User: The target is a BRCT domain-containing protein from Parcubacteria group, and the binder is a nanobody. Residues are numbered sequentially along each chain as shown, not by an antibody scheme.
Target sequence: MHIKPTDISKYFNKLSIEDLQRIEDIGPTVAASIYNWFHDAQNVKLLEKLDRSGVKVEVPRSHLTGDHPRGGRFQGKSFVLTGELESVTRDEAKEKIRALGGDVSSSVSKNTDYVVVGKNPGSKYDKAMELGVKIIDEKEFLRTIKD
Starting nanobody: QVQLQESGGGLVQAGGSLRLSCAASERSVNFLVMGWFRQGPGKEREFAAAIPKPGGKAYYADSVKGRFTISRDNDKNTVYLQMNSLKPDDTAVYYCAADTTFNSKQVGLPSGYRYWGQGTQVTVSS

Folding the sequences together gives this model.
């Protein structure tokens, strides 16, 4: 699905700094930067210029298999798996992550975006808690890769 | 729809104890964190305690450390809050909260929790 650059401006113009902070990993400083960018007339004008030039923004579709934008969902995201997965093998989980542009690491670091936790997780679960890395269970992980 | 139901609230004298319970309507949901927030008269909702796994590290607001103990039973999707040495300042509506994800940096923030109960009143008289 494609949208116009000006549609992006219209969407973000309706959001307050508080609204933006509801997005995961967005704090007050980043929220203010986003808010100020979309309320700056020069930046809105830039988006209008891109629109007039025929630039389109691709938006992932969540409901069509052939049209789903699969390769960008986890782009630049790092995963660690821990514990025993019930619905898929670890190799299947890694393949699904990589198919969506993600990376799978063997250890948890502050740069890890998600730890997927199965049954009887070991020290990687505790490390994720210590470092403040987001932990998701297998069910939530599978729900995310379907969309 | 998963619902959280609190119980155990009531009126207690200062220095007394109460035990709150909160159970999920469906046991199949795997909550990675369960906890309690509270809202006193004229105040914003504030963090009290949370626990990401049974027997694991619990998180407490400074105002309740040493007096409150959180525990959970994963088999029943139930979280408990043992409140001892209660003070009038502990008077509040206590809300059960839970989420299927967990980030320790967001444990004290309401935005870290997708599921909420309707609340149970705790009143501590002097």
């Amino acid at each position: 699905m494609h949208i116009k650059p000006t549609d992006i401006s219209k969407y973000f113009n309706k959001l307050s700094i508080e609204d933006l902070q509801r997005i995961e990993d967005i704090g007050p400083t980043v929220a203010a930067s986003i808010y100020n960018w979309f309320h700056d007339a020069q930046n809105v004008k830039l988006l209008e210029k891109l629109d007039r030039s025929g630039v389109k923004v691709e938006v992932p579709r969540s409901h069509l298999t052939g049209d789903h934008p699969r390769g960008g969902r986890f782009q630049g995201k790092s995963f660690v798996l821990t514990g025993e997965l019930e619905s898929v093998t670890r190799d299947e989980a890694k393949e699904k992550i990589r198919a969506l542009g993600g990376d799978v690491s063997s250890s948890v670091s502050k740069n890890t975006d998600y730890v997927v936790v199965g049954k009887n997780p070991g020290s990687k679960y505790d490390k994720a808690m210590e470092l403040g890395v987001k932990i998701i269970d297998e069910k939530e992980f599978l729900r995310t890769i379907k969309d | 729809q998963v619902q959280l139901q609190e119980s155990g609230g009531g009126l207690v004298q200062a220095g007394g104890s109460l035990r709150l319970s909160c159970a999920a309507s469906e046991r199949s949901v795997n909550f990675l964190v369960m906890g309690w927030f509270r809202q006193g008269p004229g105040k914003e909702r504030e963090f009290a305690a949370a626990i990401p796994k049974p027997g694991g590290k619990a998180y407490y607001a400074d105002s309740v450390k040493g007096r409150f103990t959180i525990s959970r039973d994963n088999d029943k999707n139930t979280v408990y809050l043992q409140m001892n040495s209660l003070k009038p300042d502990d008077t509040a509506v206590y809300y059960c909260a839970a989420d299927t994800t967990f980030n320790s940096k967001q444990v004290g923030l309401p935005s870290g929790y997708r599921y909420w109960g309707q609340g149970t009143q705790v009143t501590v008289s002097s």
The structures and binding effects we discuss are all computed by a model, not measured. The first mutation is R114W, in CDR3. How does it fare?

Expert: R114W is predicted to bind more weakly than the starting design, which stays the current lead. The binder's R114 sits near the target's R143, two like charges that should repel. Tryptophan removes that charge, yet the model finds no reliable placement for it. Losing the repulsion evidently doesn't pay for the change, and the contacts don't show why.

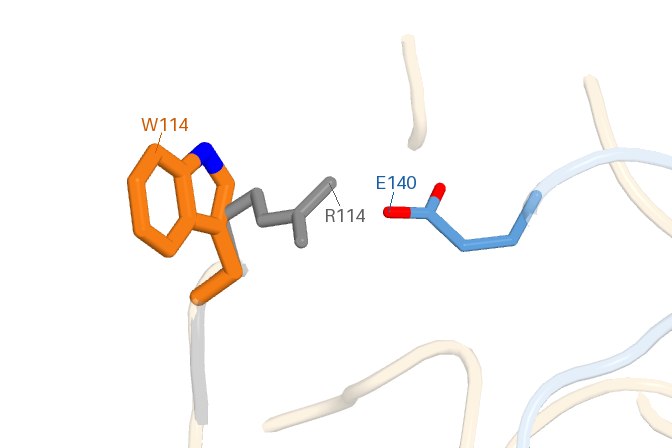
R114W in close-up, laid onto the earlier pose, with the old side chain gray, the new one orange and the target's E140 blue. These views use one predicted model apiece and draw its polar contacts as dashes; the discussion ignores those that don't recur across predictions.

User: Next is L32I, in CDR1, made on the starting design. What does swapping one greasy side chain for another do?

Expert: Its predicted binding is about the same, so the starting design remains the current lead. L32 packs against the target's V117, I135, I136 and D137, a mostly non-polar patch. I32 has no trustworthy pose of its own, but isoleucine is just as greasy and similar in size, which probably explains the small effect.

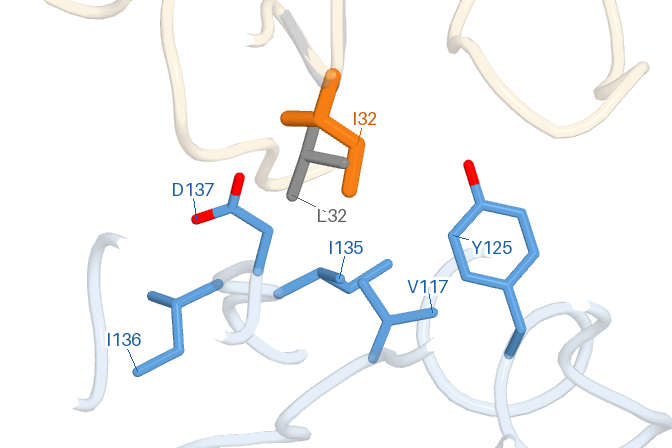
L32I laid onto the earlier pose, with the target's V117, I135, I136 and D137 among the residues drawn.

User: And T100S, in CDR3, again on the starting design?

Expert: This one is predicted to bind more weakly, and the lead doesn't change. T100 only grazes the target's I136, D137 and E140. Serine keeps the hydroxyl but lacks threonine's methyl group, so a little lost contact may matter. That is a tentative reading, because the model can't place S100 with confidence.

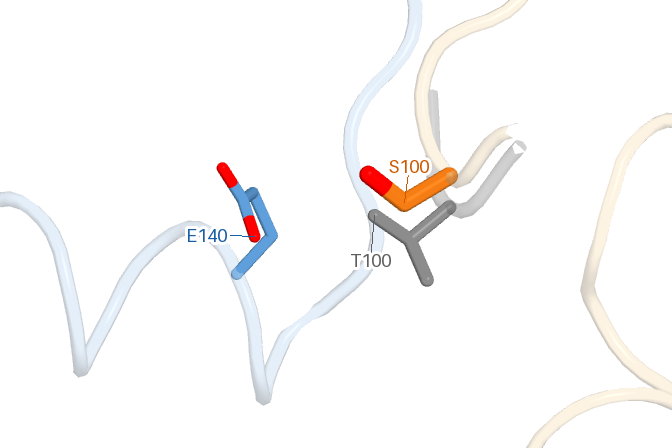
T100S laid onto the earlier pose, with the target's E140 drawn.

User: Now a pair on the starting design: L32I in CDR1 together with P54Y in CDR2. What happens?

Expert: The pair is predicted to bind more tightly and becomes the current lead. P54 had no steady contact with the target. Y54 packs against V117, P121 and Y125, and its backbone hydrogen-bonds to Y125. Meanwhile, I32 keeps only its contact with D137, K53 loses its packing on Y125, and N103 trades packing on K134 for a hydrogen bond to the backbone of G132. Since L32I alone made little difference, the tyrosine probably accounts for most of the gain: its large aromatic ring suits this partly greasy surface.

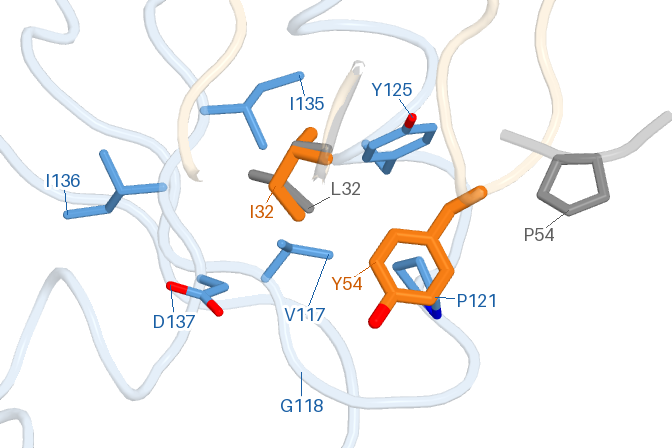
L32I and P54Y, with the target's V117, P121, Y125 and D137 among the residues drawn.

User: With I32 and Y54 in place, what does N103D in CDR3 do?

Expert: N103D is predicted to bind more weakly, so it isn't kept. In the current lead, N103's side chain hydrogen-bonds to the backbone of the target's G132 and packs against that glycine. D103 is nearly the same size but negatively charged, and its pose is uncertain. The neutral amide may simply suit this spot better, although the contacts can't confirm it.

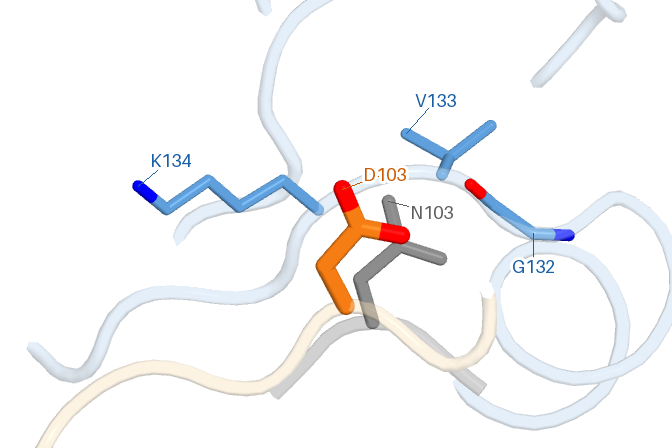
N103D, with the target's G132, V133 and K134 drawn.

User: What about the next residue along CDR3, with S104I?

Expert: That design is also predicted to bind more weakly, and the lead stands. S104's side chain hydrogen-bonds to the backbone of the target's M129 and also packs on M129. Isoleucine can't form a side-chain hydrogen bond, which likely costs more than its extra greasy bulk returns. The model offers no dependable position for I104.

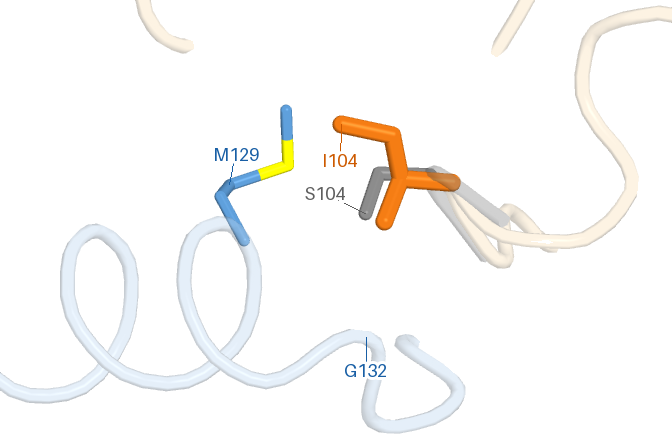
S104I, with the target's M129 and G132 drawn.

User: Back in CDR1, how does S28N do on the current lead?

Expert: S28N leaves predicted binding about the same and isn't carried forward. The contact here is a hydrogen bond from the binder's backbone to the target's K139, and it survives the mutation. That probably explains why the side chain matters little. N103 also picks up packing on K134, with no clear benefit.

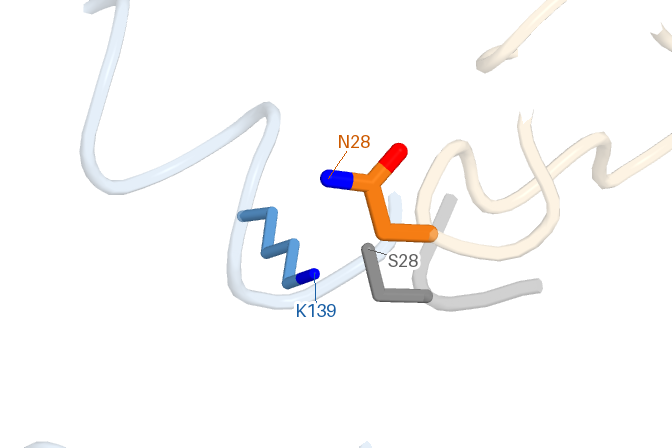
S28N, with the target's K139 drawn.

User: And F102G, in CDR3?

Expert: F102G is predicted to bind much more weakly, so F102 stays. Its ring packs on the target's M129, while its backbone hydrogen-bonds to the backbone of I135. Glycine has no side chain to cover M129, and losing that greasy contact is the likeliest cause. Where G102 would settle is unclear, so the fate of the backbone bond is too.

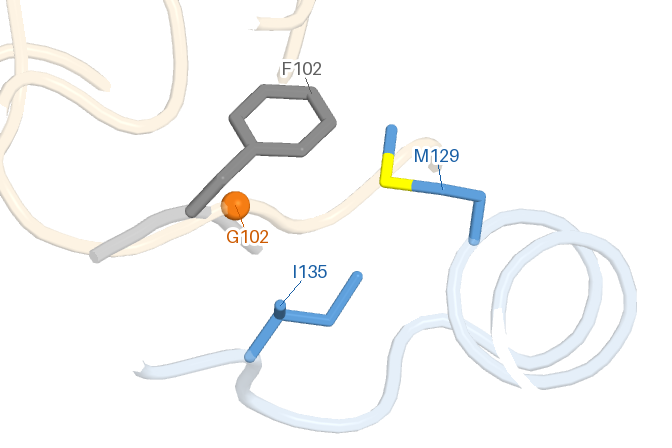
F102G, with the target's M129 and I135 drawn.

User: The next design puts in two arginines, I32R in CDR1 and N103R in CDR3. What is the effect?

Expert: Together they are predicted to bind much more weakly, and the lead is unchanged. I32 packs on the target's D137, and N103 holds the backbone of G132. An arginine might be hoped to pair with D137, but neither new side chain gets a confident pose. Two large, charged groups probably fit poorly here, though the design can't say which does more harm.

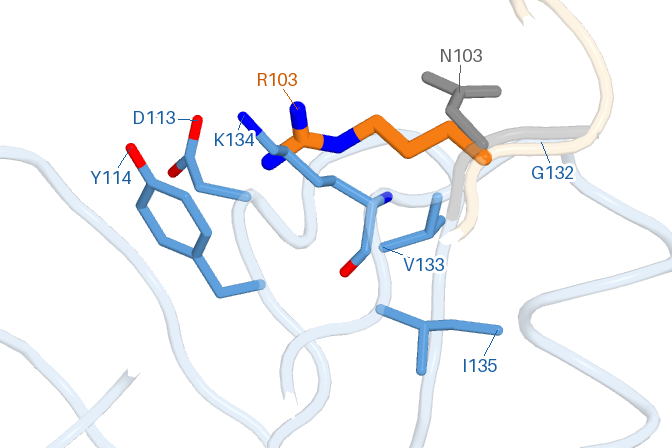
N103R laid onto the earlier pose, with the target's G132, V133 and K134 among the residues drawn.

User: Another CDR3 pair: F102N with N103L?

Expert: This pair, too, is predicted to bind much more weakly and is dropped. It puts a polar side chain where F102 covered M129, and a greasy one where N103 hydrogen-bonded to the backbone of G132. Both swaps look mismatched to their surroundings, but their effects can't be separated, and neither residue is placed reliably.

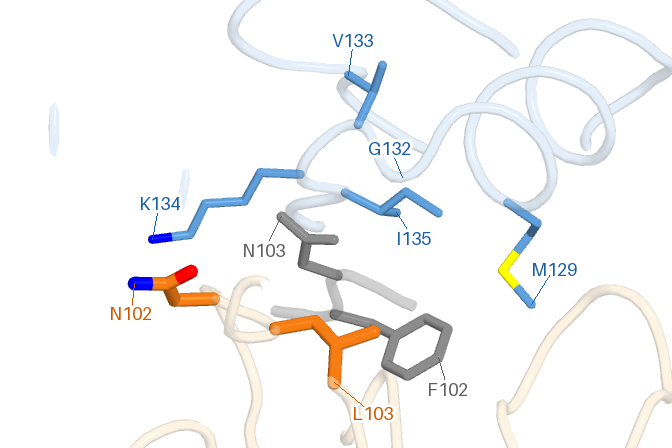
F102N and N103L laid onto the earlier pose, with the target's M129, G132 and I135 among the residues drawn.

User: In CDR2, what does G55K do to the current lead?

Expert: G55K is predicted to bind much more tightly and becomes the current lead. G55 hardly met the target's Y125. K55 packs on P121 and Y125 and forms a salt bridge with D126, so the attraction of opposite charges is a likely source of the gain. Other contacts shift as well: K53 now forms a salt bridge with D137, N30 moves its packing from D137 to K139, and T100 packs on E140. I32 gives up D137, and T101 gives up E140.

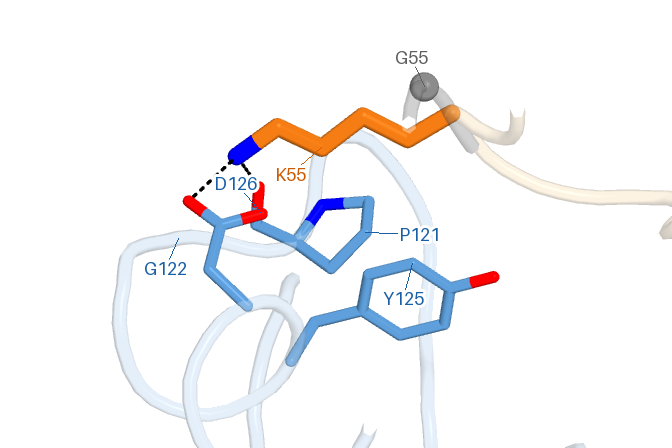
G55K, with the target's P121, Y125 and D126 among the residues drawn.

User: On this new lead, how does S104P fare?

Expert: S104P is predicted to bind much more weakly and isn't kept. P104 still packs on the target's M129 and adds G132, but the side-chain hydrogen bond to M129's backbone is gone. Proline has no hydroxyl to replace it, which is probably a large part of the cost. K55 also loses its packing on P121.

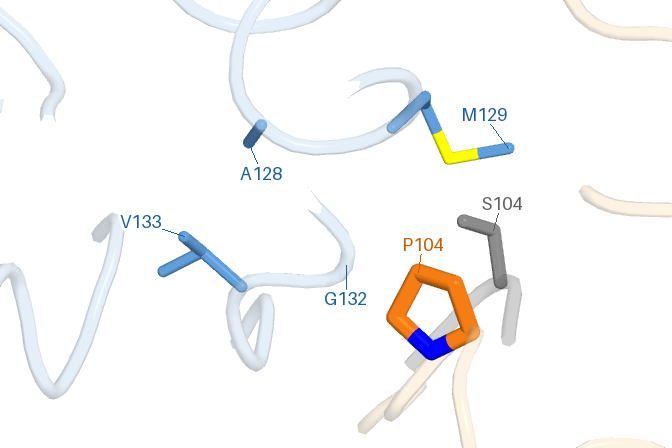
S104P, with the target's M129 and G132 among the residues drawn.

User: And Y59E, in CDR2?

Expert: Y59E is predicted to bind more weakly, so Y59 remains. The tyrosine only brushes the target's M129, and E59 has no steady contact at all. Swapping an aromatic ring for a charged group beside a greasy methionine may be unfavorable. Still, so light a contact doesn't fully explain the result. Elsewhere, K55 loses P121 and N30 gains D137.

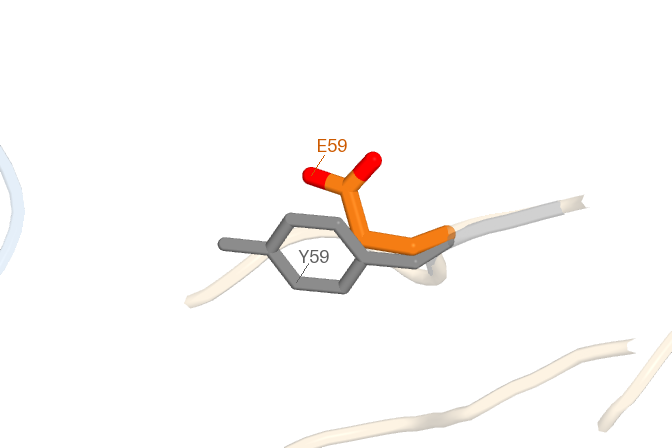
Y59E, with the old binder laid onto the new pose and no target residue close enough to be drawn.

User: Next, I32V in CDR1 together with T100G in CDR3?

Expert: The pair is predicted to bind much more weakly, and the lead holds. I32 packs on the target's I135 and I136, whereas the smaller V32 packs on D137 instead. T100 hydrogen-bonds to E140 and packs on it; G100 has only a backbone-to-backbone hydrogen bond with D137. The salt bridge from K53 to D137 disappears too. Lost side-chain contact is a plausible cause, but the two mutations can't be judged separately.

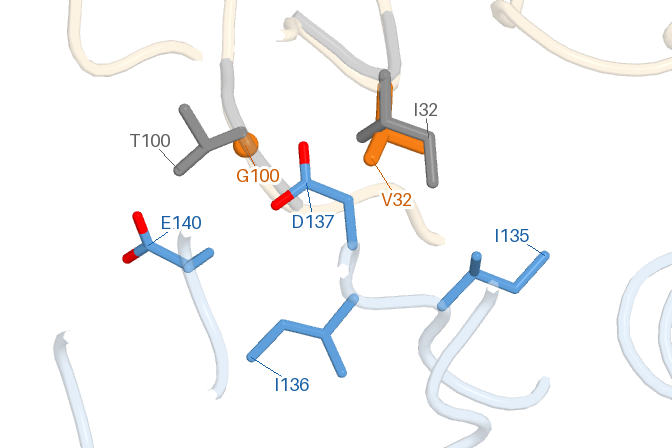
I32V and T100G, with the old binder laid onto the new pose and the target's I135, I136, D137 and E140 drawn.

User: What does T101V, in CDR3, do?

Expert: T101V is predicted to bind more tightly and becomes the current lead. Both T101 and V101 pack on the target's K134 and I136, so the listed contacts don't change. Valine is similar in size but less polar, which probably suits I136 better.

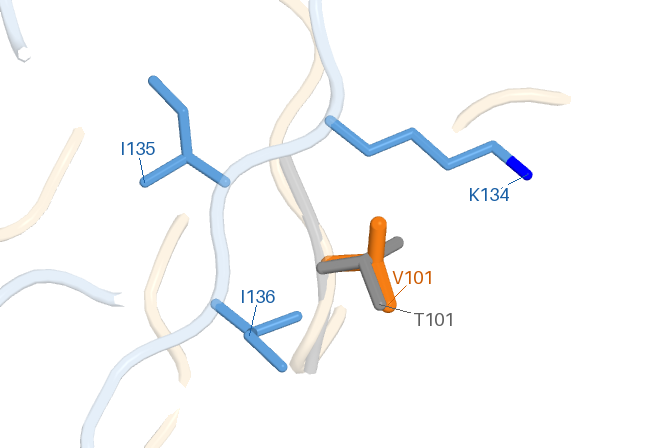
T101V, with the target's K134, I135 and I136 drawn.

User: Which design is best overall, and what does it carry?

Expert: It is the T101V design, which combines L32I, P54Y, G55K and T101V. It is predicted to bind much more tightly than the starting nanobody, though whether it binds in reality is unknown.
Best design: QVQLQESGGGLVQAGGSLRLSCAASERSVNFIVMGWFRQGPGKEREFAAAIPKYKGKAYYADSVKGRFTISRDNDKNTVYLQMNSLKPDDTAVYYCAADTVFNSKQVGLPSGYRYWGQGTQVTVSS

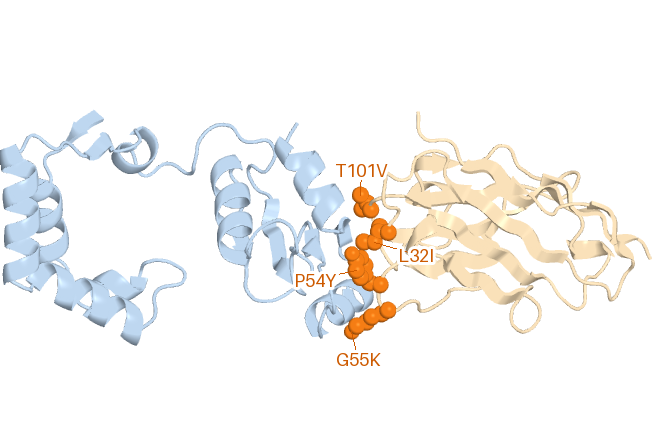
The whole final complex, with the target pale blue, the binder pale orange and the side chains that differ from the start shown as orange spheres.

User: So what does this target want from a binder?

Expert: The predictions favor a CDR2 that pairs an aromatic residue with positive charge. Y54 covers V117, P121 and Y125, while K55 reaches the acidic D126. K55's benefit was seen on its own; Y54's is inferred, because it arrived with L32I. K53 pairs with D137 but was never varied.

In CDR3, they favor a large aromatic at 102 to cover M129, a neutral polar asparagine at 103 for the backbone of G132, and a small hydroxyl-bearing serine at 104 for the backbone of M129. Position 101 prefers greasy valine to threonine beside I136. Threonine looks best at 100, near E140, though glycine was tried there only alongside I32V.

In CDR1, position 32 accepts leucine or isoleucine against I135 and I136. Arginine and valine appeared there only in pairs that did badly, so their own effects remain open. Position 28 tolerates serine or asparagine, since its backbone makes the contact.

What to avoid, on these predictions, is losing the ring at 102, the amide at 103 or the hydroxyl at 104, putting an acid at 59, or replacing R114 with tryptophan merely to escape R143.